Q: What surface of the target does this binder cover?

A: The target is a bacterial phenylacetate-CoA ligase, possibly just one domain of it. The binder, a nanobody, covers one face of a helix near the start of the chain, the neighboring strands and a loop toward the far end. The structures and binding outcomes discussed here all come from computation, not from measurement.

Q: Here is the target sequence: MFVDPEQIAEISRKHPGLGRLRLVVDWVNQADVMTLKVEAPQPSPDLEKAMTDTIRTVCKVGGKVEFASVGALPNDGKVIDDVRKYT

And here is the starting nanobody: QVQLVESGGGLVQAGDSLRLSCAASGRTRYLSGTAWFRQAPGKEREFVAAIRWSSGSTYYADSVRGRFTISKDNAKNTVNLRMNSLKSEDTAIYYCAAALDVGRIDLTVEEEYTYWGQGTQVTVSS

Computed backbone of the complex, before any changes:
């Protein structure tokens, strides 16, 4: 399944009260790894599970959730940050 | 996908007023804000004005504050830029841009904007 920036906005709307969301796509051990970085005032395992389920529902793919403090993610406009490097 | 269409550009005299409109269509329910940027020949594109959809808060570049007004018409899904007291240095291509609501978004930062119109020319003659 393809992931686009509008799907990240949909996840944001399903989990109100959070800061910035950012999907990081990396290439690790010969596989794509998708991590949703989430600014959360009150991170918790329940929220992590709920957002992981939401990623699967909205994007039709699996992904990992990592929490950050509010304001920690950069204001660089990258809703999807593809950091894959192939050498 | 969101499509943005600018209108209202043209040739005017210094001191005149002009109104630009930006019509948004498509999946607009996830937008956080709409902005105008402009690019004069030989210069980098610069921020002009923005409006946040949820609150109606407005933001202006110092060079246009007090002369330009950005507003939103929710019924028509349009954002307007009223430009008063135009100067020759306002001559540029004006671009409408829209940002997605992915949480905390700085509407004055060009990189925050996912969707862009084709631009409309504004020329201010003496």
């Amino acid at each position: 399944m393809f992931v686009d920036p509008e799907q990240i906005a949909e996840i944001s709307r399903k989990h109100p009260g959070l800061g910035r969301l950012r999907l990081v796509v990396d290439w690790v051990n010969q596989a794509d790894v998708m991590t949703l970085k989430v600014e959360a005032p009150q991170p918790s395992p329940d929220l992590e599970k709920a957002m992981t389920d939401t990623i699967r529902t909205v994007c039709k793919v699996g992904g990992k959730v990592e929490f950050a403090s509010v304001g920690a993610l950069p204001n660089d406009g990258k809703v999807i940050d593809d950091v894959r490097k192939y050498t | 996908q969101v499509q943005l269409v600018e209108s209202g550009g043209g040739l005017v005299q210094a001191g005149d007023s002009l109104r630009l409109s930006c019509a948004a269509s498509g999946r607009t329910r996830y937008l956080s804000g709409t902005a105008w940027f402009r690019q004069a020949p030989g210069k980098e594109r610069e921020f002009v004005a923005a409006i946040r959809w949820s609150s109606g808060s407005t933001y202006y570049a110092d060079s246009v504050r007090g002369r330009f007004t950005i507003s939103k018409d929710n019924a028509k899904n349009t954002v307007n830029l009223r430009m008063n007291s135009l100067k020759s240095e306002d001559t540029a291509i004006y671009y409408c841009a829209a940002a997605l609501d992915v949480g905390r978004i700085d509407l004055t930062v060009e990189e925050e904007y996912t969707y862009w119109g084709q631009g409309t020319q504004v020329t201010v003659s003496s």

Numbering runs sequentially along each chain, without an antibody scheme, and every edit is to the binder. What happens with Tyr30→Ala?

A: Tyr30, in CDR1, rests against Ala9 and Glu10 of the target helix. The variant is inferior to the starting design by the score. It has no dependable predicted pose, but alanine is probably too small to cover that patch.

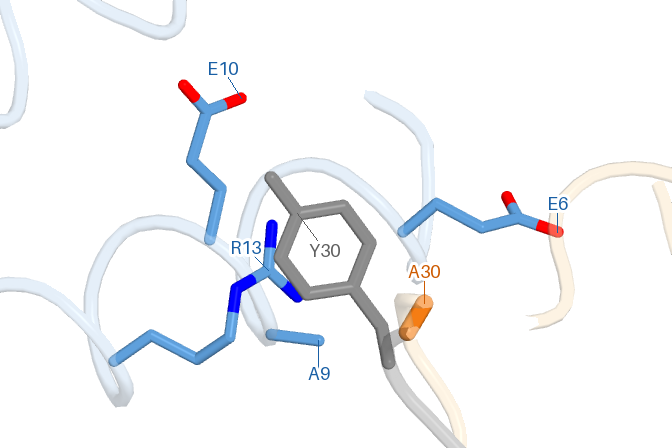
Tyr30→Ala beside target Glu6, Ala9, Glu10 and Arg13, with the old side chain gray, the new one orange and target residues blue. The close-ups each come from a single predicted structure, whose polar contacts are dashed; the text goes by what most predictions agree on, which may be fewer bonds.

Q: What about Gly103→Ile?

A: Gly103, in CDR3, only grazes target Ser12, Gly19 and Arg20. The edit is computed to be unfavorable, so the starting design stays. The binder's placement becomes uncertain, and there may be no room for a branched side chain here.

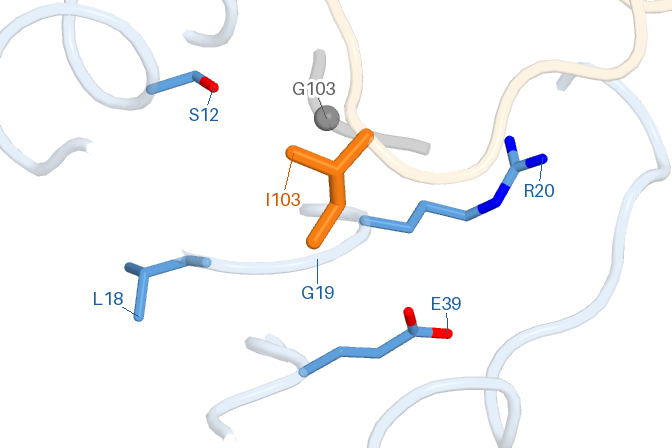
Gly103→Ile, laid onto the earlier design's pose, with target Ser12, Leu18, Gly19, Arg20 and Glu39.

Q: How does Ile105→Val fare?

A: Ile105, also in CDR3, makes glancing contact with target Arg20. Valine is far superior by the score, and this variant becomes the running best. It touches Arg20 just as lightly, so the contacts do not explain the gain.

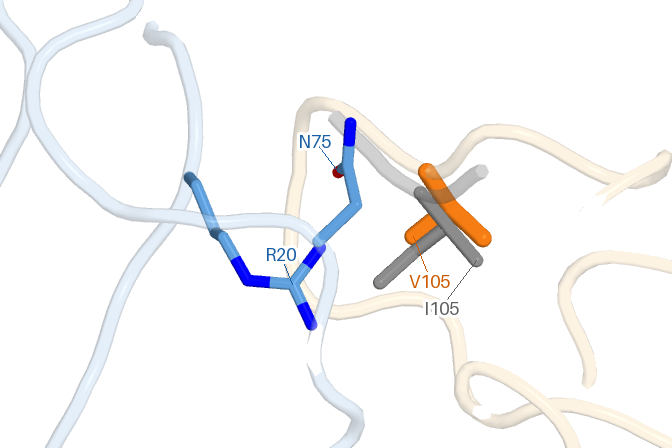
Ile105→Val with target Arg20 and Asn75.

Q: With Val105 in place, what does Arg29→Trp do?

A: Arg29 of CDR1 just brushes target Arg13. Tryptophan is computed to be strongly unfavorable and is dropped. No reliable pose emerges, though the bulky, rigid ring may be hard to accommodate beside the helix.

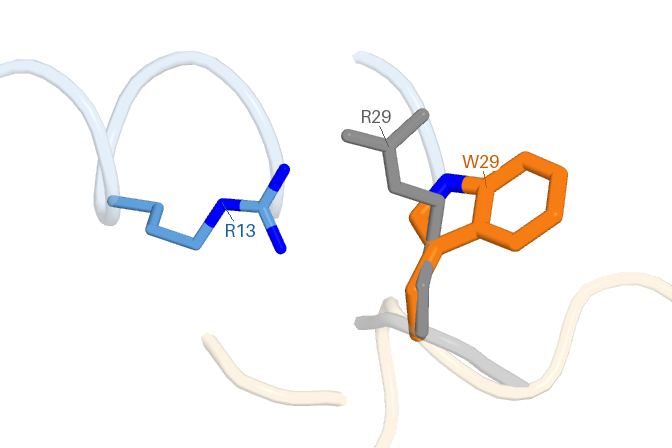
Arg29→Trp, overlaid on the earlier design's pose, with target Arg13.

Q: And Asp106→Asn?

A: Asp106 in CDR3 lies against Asn75 of the target loop. The variant is about level with the running best and is not adopted. Asparagine keeps the same contact, which suggests that it does not depend on a negative charge.

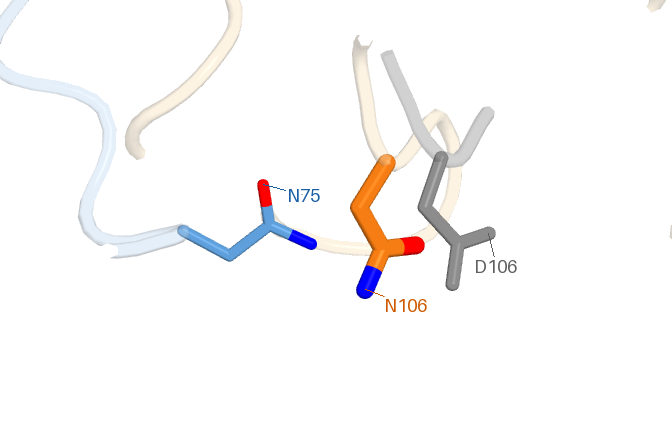
Asp106→Asn next to target Asn75.

Q: What comes of Glu112→Asn?

A: Glu112 in CDR3 forms a salt bridge with target Arg20 and leans on target Asn75. By the score, the variant is far inferior, so glutamate stays. The new contacts cannot be assigned with confidence, but a shorter, neutral side chain cannot make that salt bridge, a likely cause.

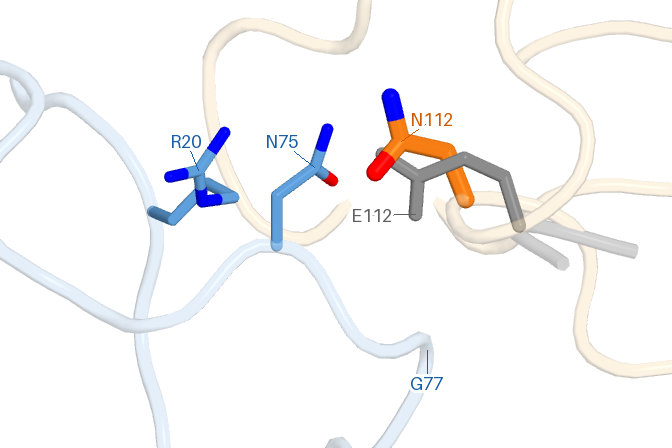
Glu112→Asn with target Arg20, Asn75 and Gly77.

Q: How about Tyr115→Phe?

A: Tyr115, at the end of CDR3, hydrogen-bonds to target Glu6. The edit is computed to be highly unfavorable and is not kept. Although the resulting pose is uncertain, phenylalanine lacks only the hydroxyl, which points to that group's bond with Glu6 as important.

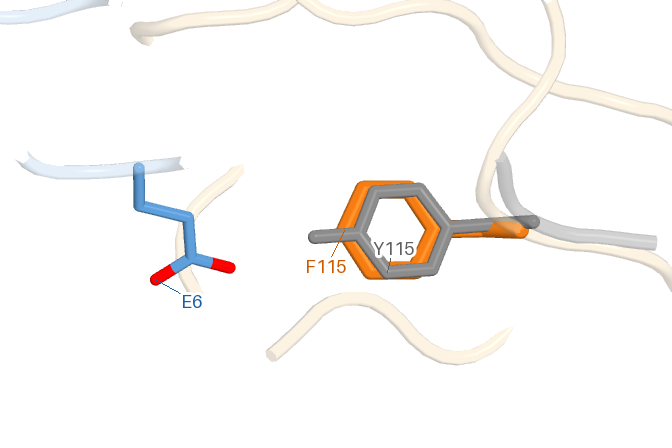
Tyr115→Phe beside target Glu6.

Q: What does Arg29→Lys give?

A: Arg29 still has only marginal contact with target Arg13. Lysine is superior by the score and joins Val105 in the running best. The model shows a backbone hydrogen bond to Arg13, as Arg29 had in the starting design. Lysine may let the loop settle while keeping the positive charge and flexibility that tryptophan lacks.

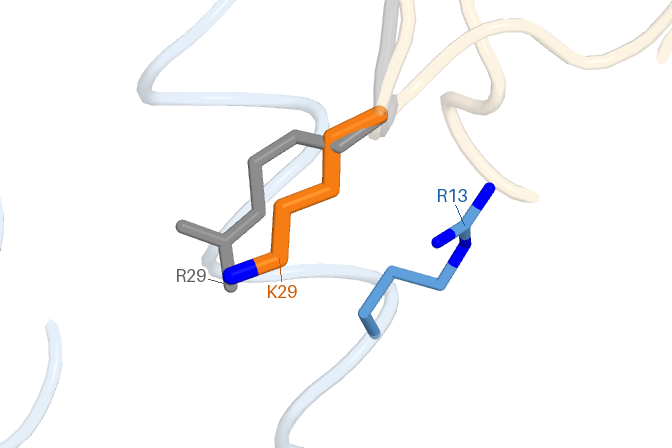
Arg29→Lys beside target Arg13.

Q: And next door, Tyr30→Leu?

A: In the running best, Tyr30 covers target Ala9, Glu10 and Arg13. This edit is computed to be favorable and is carried forward. Leu30 keeps those contacts and also reaches target Glu6. Binder Arg27 stops nestling against Glu6 and gains both close contact and a salt bridge with Glu10. Meanwhile, target Arg13 loses a backbone hydrogen bond with binder Leu31 and its contact with binder Asp101. Leucine plausibly supplies the nonpolar bulk that alanine lacks while fitting the helix better than an aromatic ring.

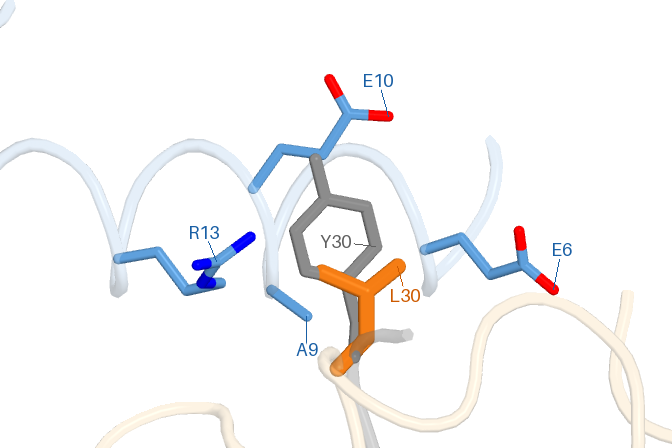
Tyr30→Leu with target Glu6, Ala9, Glu10 and Arg13.

Q: What is the effect of Arg104→Pro?

A: Arg104 in CDR3 lies along target Gly19, Arg20 and Gly71. It also makes a backbone hydrogen bond to Arg20, a salt bridge with target Glu39 and a hydrogen bond to the backbone of target Leu73. Proline is inferior by the score and is set aside. It retains only the Gly19 contact. Having neither a charge nor a backbone NH, it presumably cannot replace arginine's polar links.

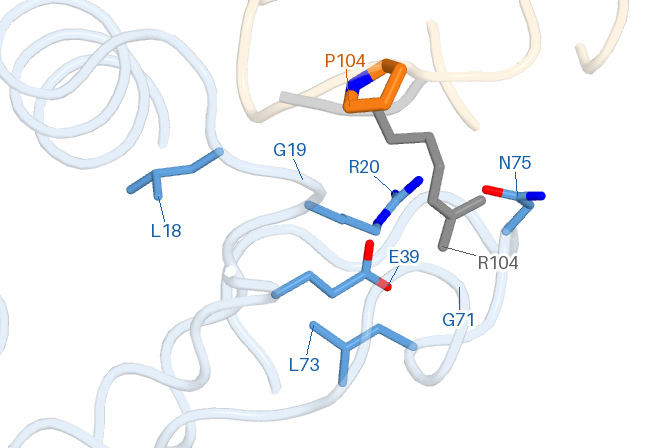
Arg104→Pro among target residues including Gly19, Arg20, Glu39, Gly71 and Leu73.

Q: How does Glu112→Tyr compare?

A: Glu112 still pairs with target Arg20 and touches target Asn75. Tyrosine is computed to be very unfavorable, leaving the running best as it is. It hydrogen-bonds to Asn75 and rests on target Gly77, but the salt bridge is gone. Binder Arg104 also loses its hydrogen bond and packing with Arg20, and its salt bridge with target Glu39. Taken with the asparagine result, this suggests that position 112 needs its negative charge, which may also hold Arg20 in place for Arg104.

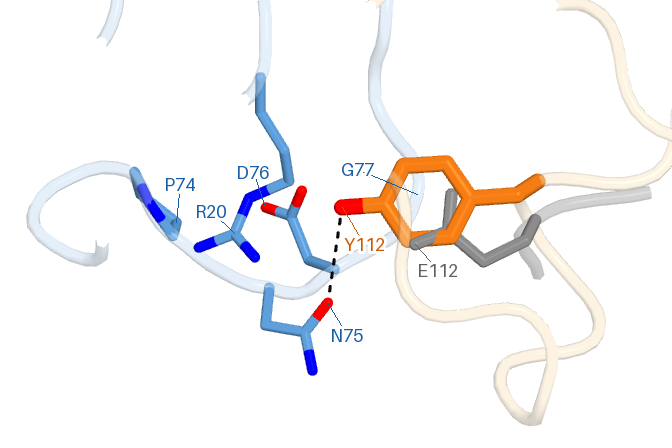
Glu112→Tyr with target Arg20, Pro74, Asn75, Asp76 and Gly77.

Q: What happens with Leu100→Asn?

A: Leu100 in CDR3 sits against Pro5, Glu6 and Ala9 of the target helix. The score puts this variant as far inferior, and leucine remains. There is no trustworthy pose to inspect, but a polar amide is probably a poor partner for the nonpolar surfaces of proline and alanine.

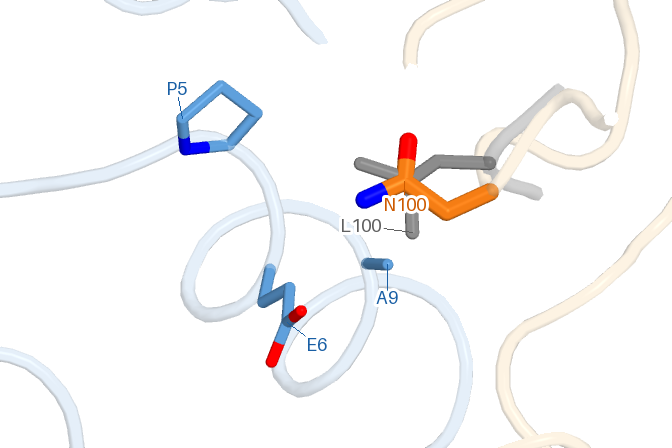
Leu100→Asn, placed on the earlier design's pose, with target Pro5, Glu6 and Ala9.

Q: And the charge reversal Glu110→Arg?

A: Glu110 belongs to CDR3 but has no consistent contact with the target. The score is essentially unchanged, and the edit is not taken up. Arginine finds no lasting partner either, which probably explains why the charge matters so little.

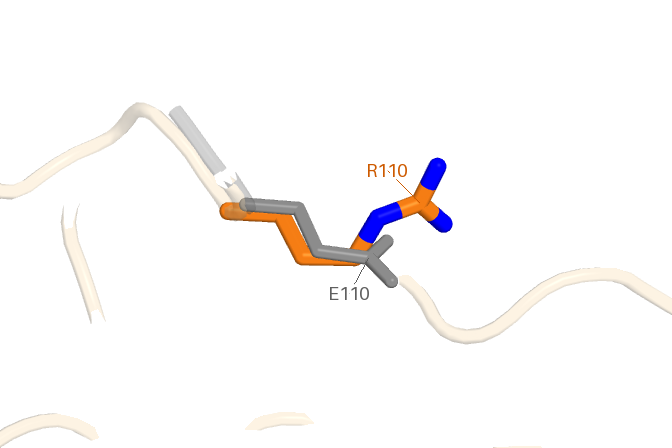
Glu110→Arg, with no target residue near enough to be drawn.

Q: What about Arg27→Tyr?

A: Arg27 in CDR1 forms salt bridges with target Glu6 and Glu10 and lies against the latter. The edit is computed to be strongly unfavorable, so arginine is retained. Where the variant would sit is unclear, but a neutral ring cannot offset those acidic side chains, which is the likely cost.

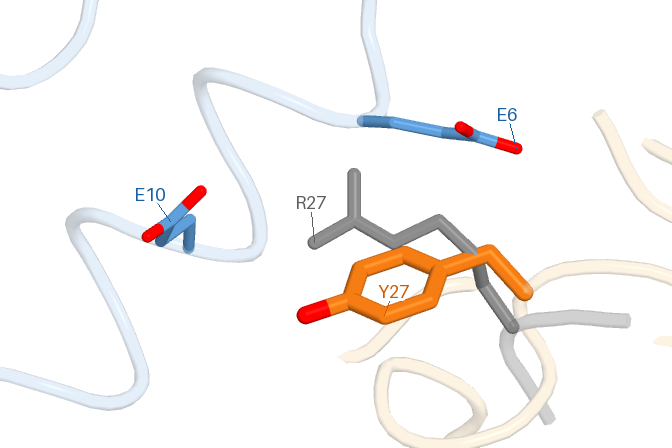
Arg27→Tyr beside target Glu6 and Glu10.

Q: How does Arg104→Gly turn out?

A: Arg104 has the same network as before, involving target Gly19, Arg20, Glu39, Gly71 and Leu73. Glycine is inferior by the score and is not kept. It merely skims target Gly19, Arg20 and Asn75, and binder Gly103 loses a backbone hydrogen bond to target Ser12. As with proline, the loss of the long, charged side chain seems responsible, and a looser loop may contribute.

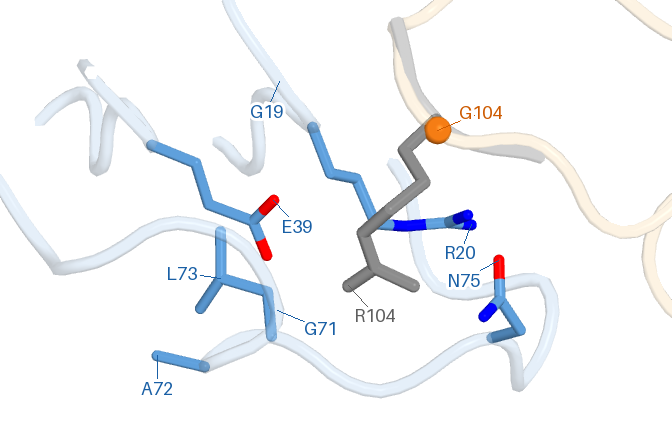
Arg104→Gly with target Gly19, Arg20, Glu39, Gly71, Ala72, Leu73 and Asn75.

Q: What does Gly103→Thr do?

A: In the running best, Gly103 makes that backbone hydrogen bond to target Ser12. Threonine is far inferior by the score, and glycine stays. The prediction settles on no clear arrangement. Threonine branches close to the backbone, as isoleucine does, and may crowd the target in the same way.

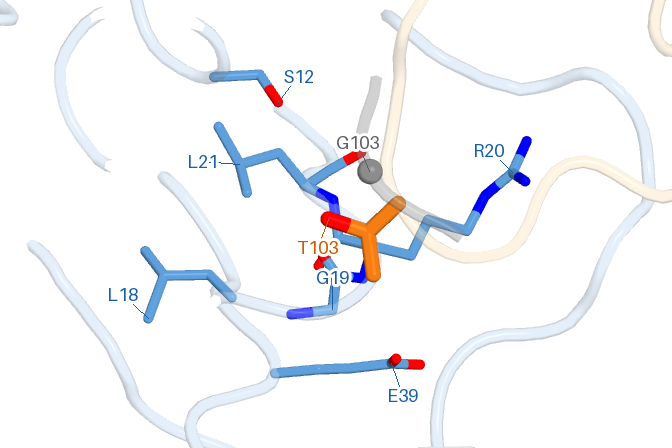
Gly103→Thr, laid onto the earlier design's pose, with target Ser12, Leu18, Gly19, Arg20, Leu21 and Glu39.

Q: And Gly103→Tyr?

A: The comparison is again with Gly103 bonded to target Ser12. Tyrosine is computed to be highly unfavorable and is discarded. Its pose is also unresolved. Since aliphatic, polar and aromatic replacements all lose ground, the position probably needs glycine's small size or backbone freedom.

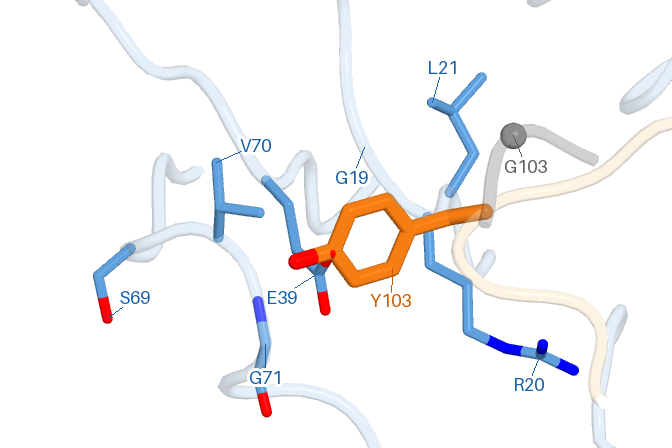
Gly103→Tyr, overlaid on the earlier design's pose, with target Gly19, Arg20, Leu21, Glu39, Ser69, Val70 and Gly71.

Q: Which design is the best overall?

A: The one carrying Arg29→Lys + Tyr30→Leu + Ile105→Val. It is far superior to the starting design by the score, and its interface is predicted with confidence.

Its sequence is: QVQLVESGGGLVQAGDSLRLSCAASGRTKLLSGTAWFRQAPGKEREFVAAIRWSSGSTYYADSVRGRFTISKDNAKNTVNLRMNSLKSEDTAIYYCAAALDVGRVDLTVEEEYTYWGQGTQVTVSS

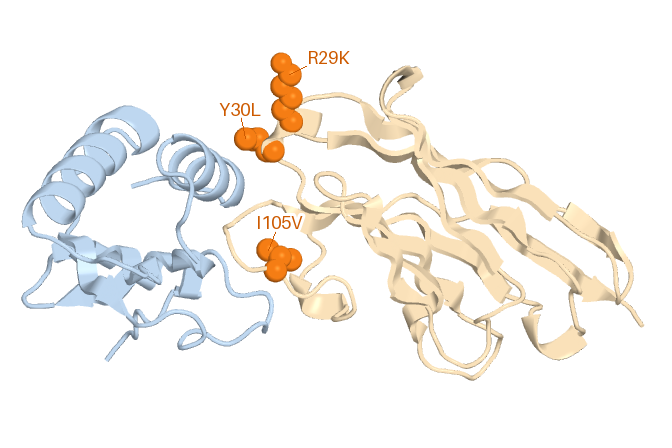
The whole final complex, with the target pale blue, the binder pale orange and the side chains that differ from the start as orange spheres.

Q: So what does this target want from a binder?

A: Along the target helix, the predictions favor medium-sized nonpolar side chains, binder Leu30 and Leu100, around target Ala9. They also favor partners for the helix's acidic residues: binder Arg27 for Glu6 and Glu10, and the hydroxyl of binder Tyr115 for Glu6.

At the strands, they favor complementary charges, with binder Glu112 facing target Arg20 and binder Arg104 facing target Glu39, along with glycine at binder position 103. Binder Val102 pairs backbone to backbone with target Leu21 and contacts target Ile8, Ala9 and Val79, though no trial tests it. The binder's Val105 and Lys29 are preferred even though neither is a main contact in the final model, so lightly touching positions deserve attention. The charge changes tried at binder positions 106 and 110 make little difference.

For predicted binding, the things to avoid in the binder are removing the charge at 27, 104 or 112, losing the hydroxyl at 115, putting a polar amide at 100, shrinking 30 to alanine, placing tryptophan at 29, and adding bulk at 103.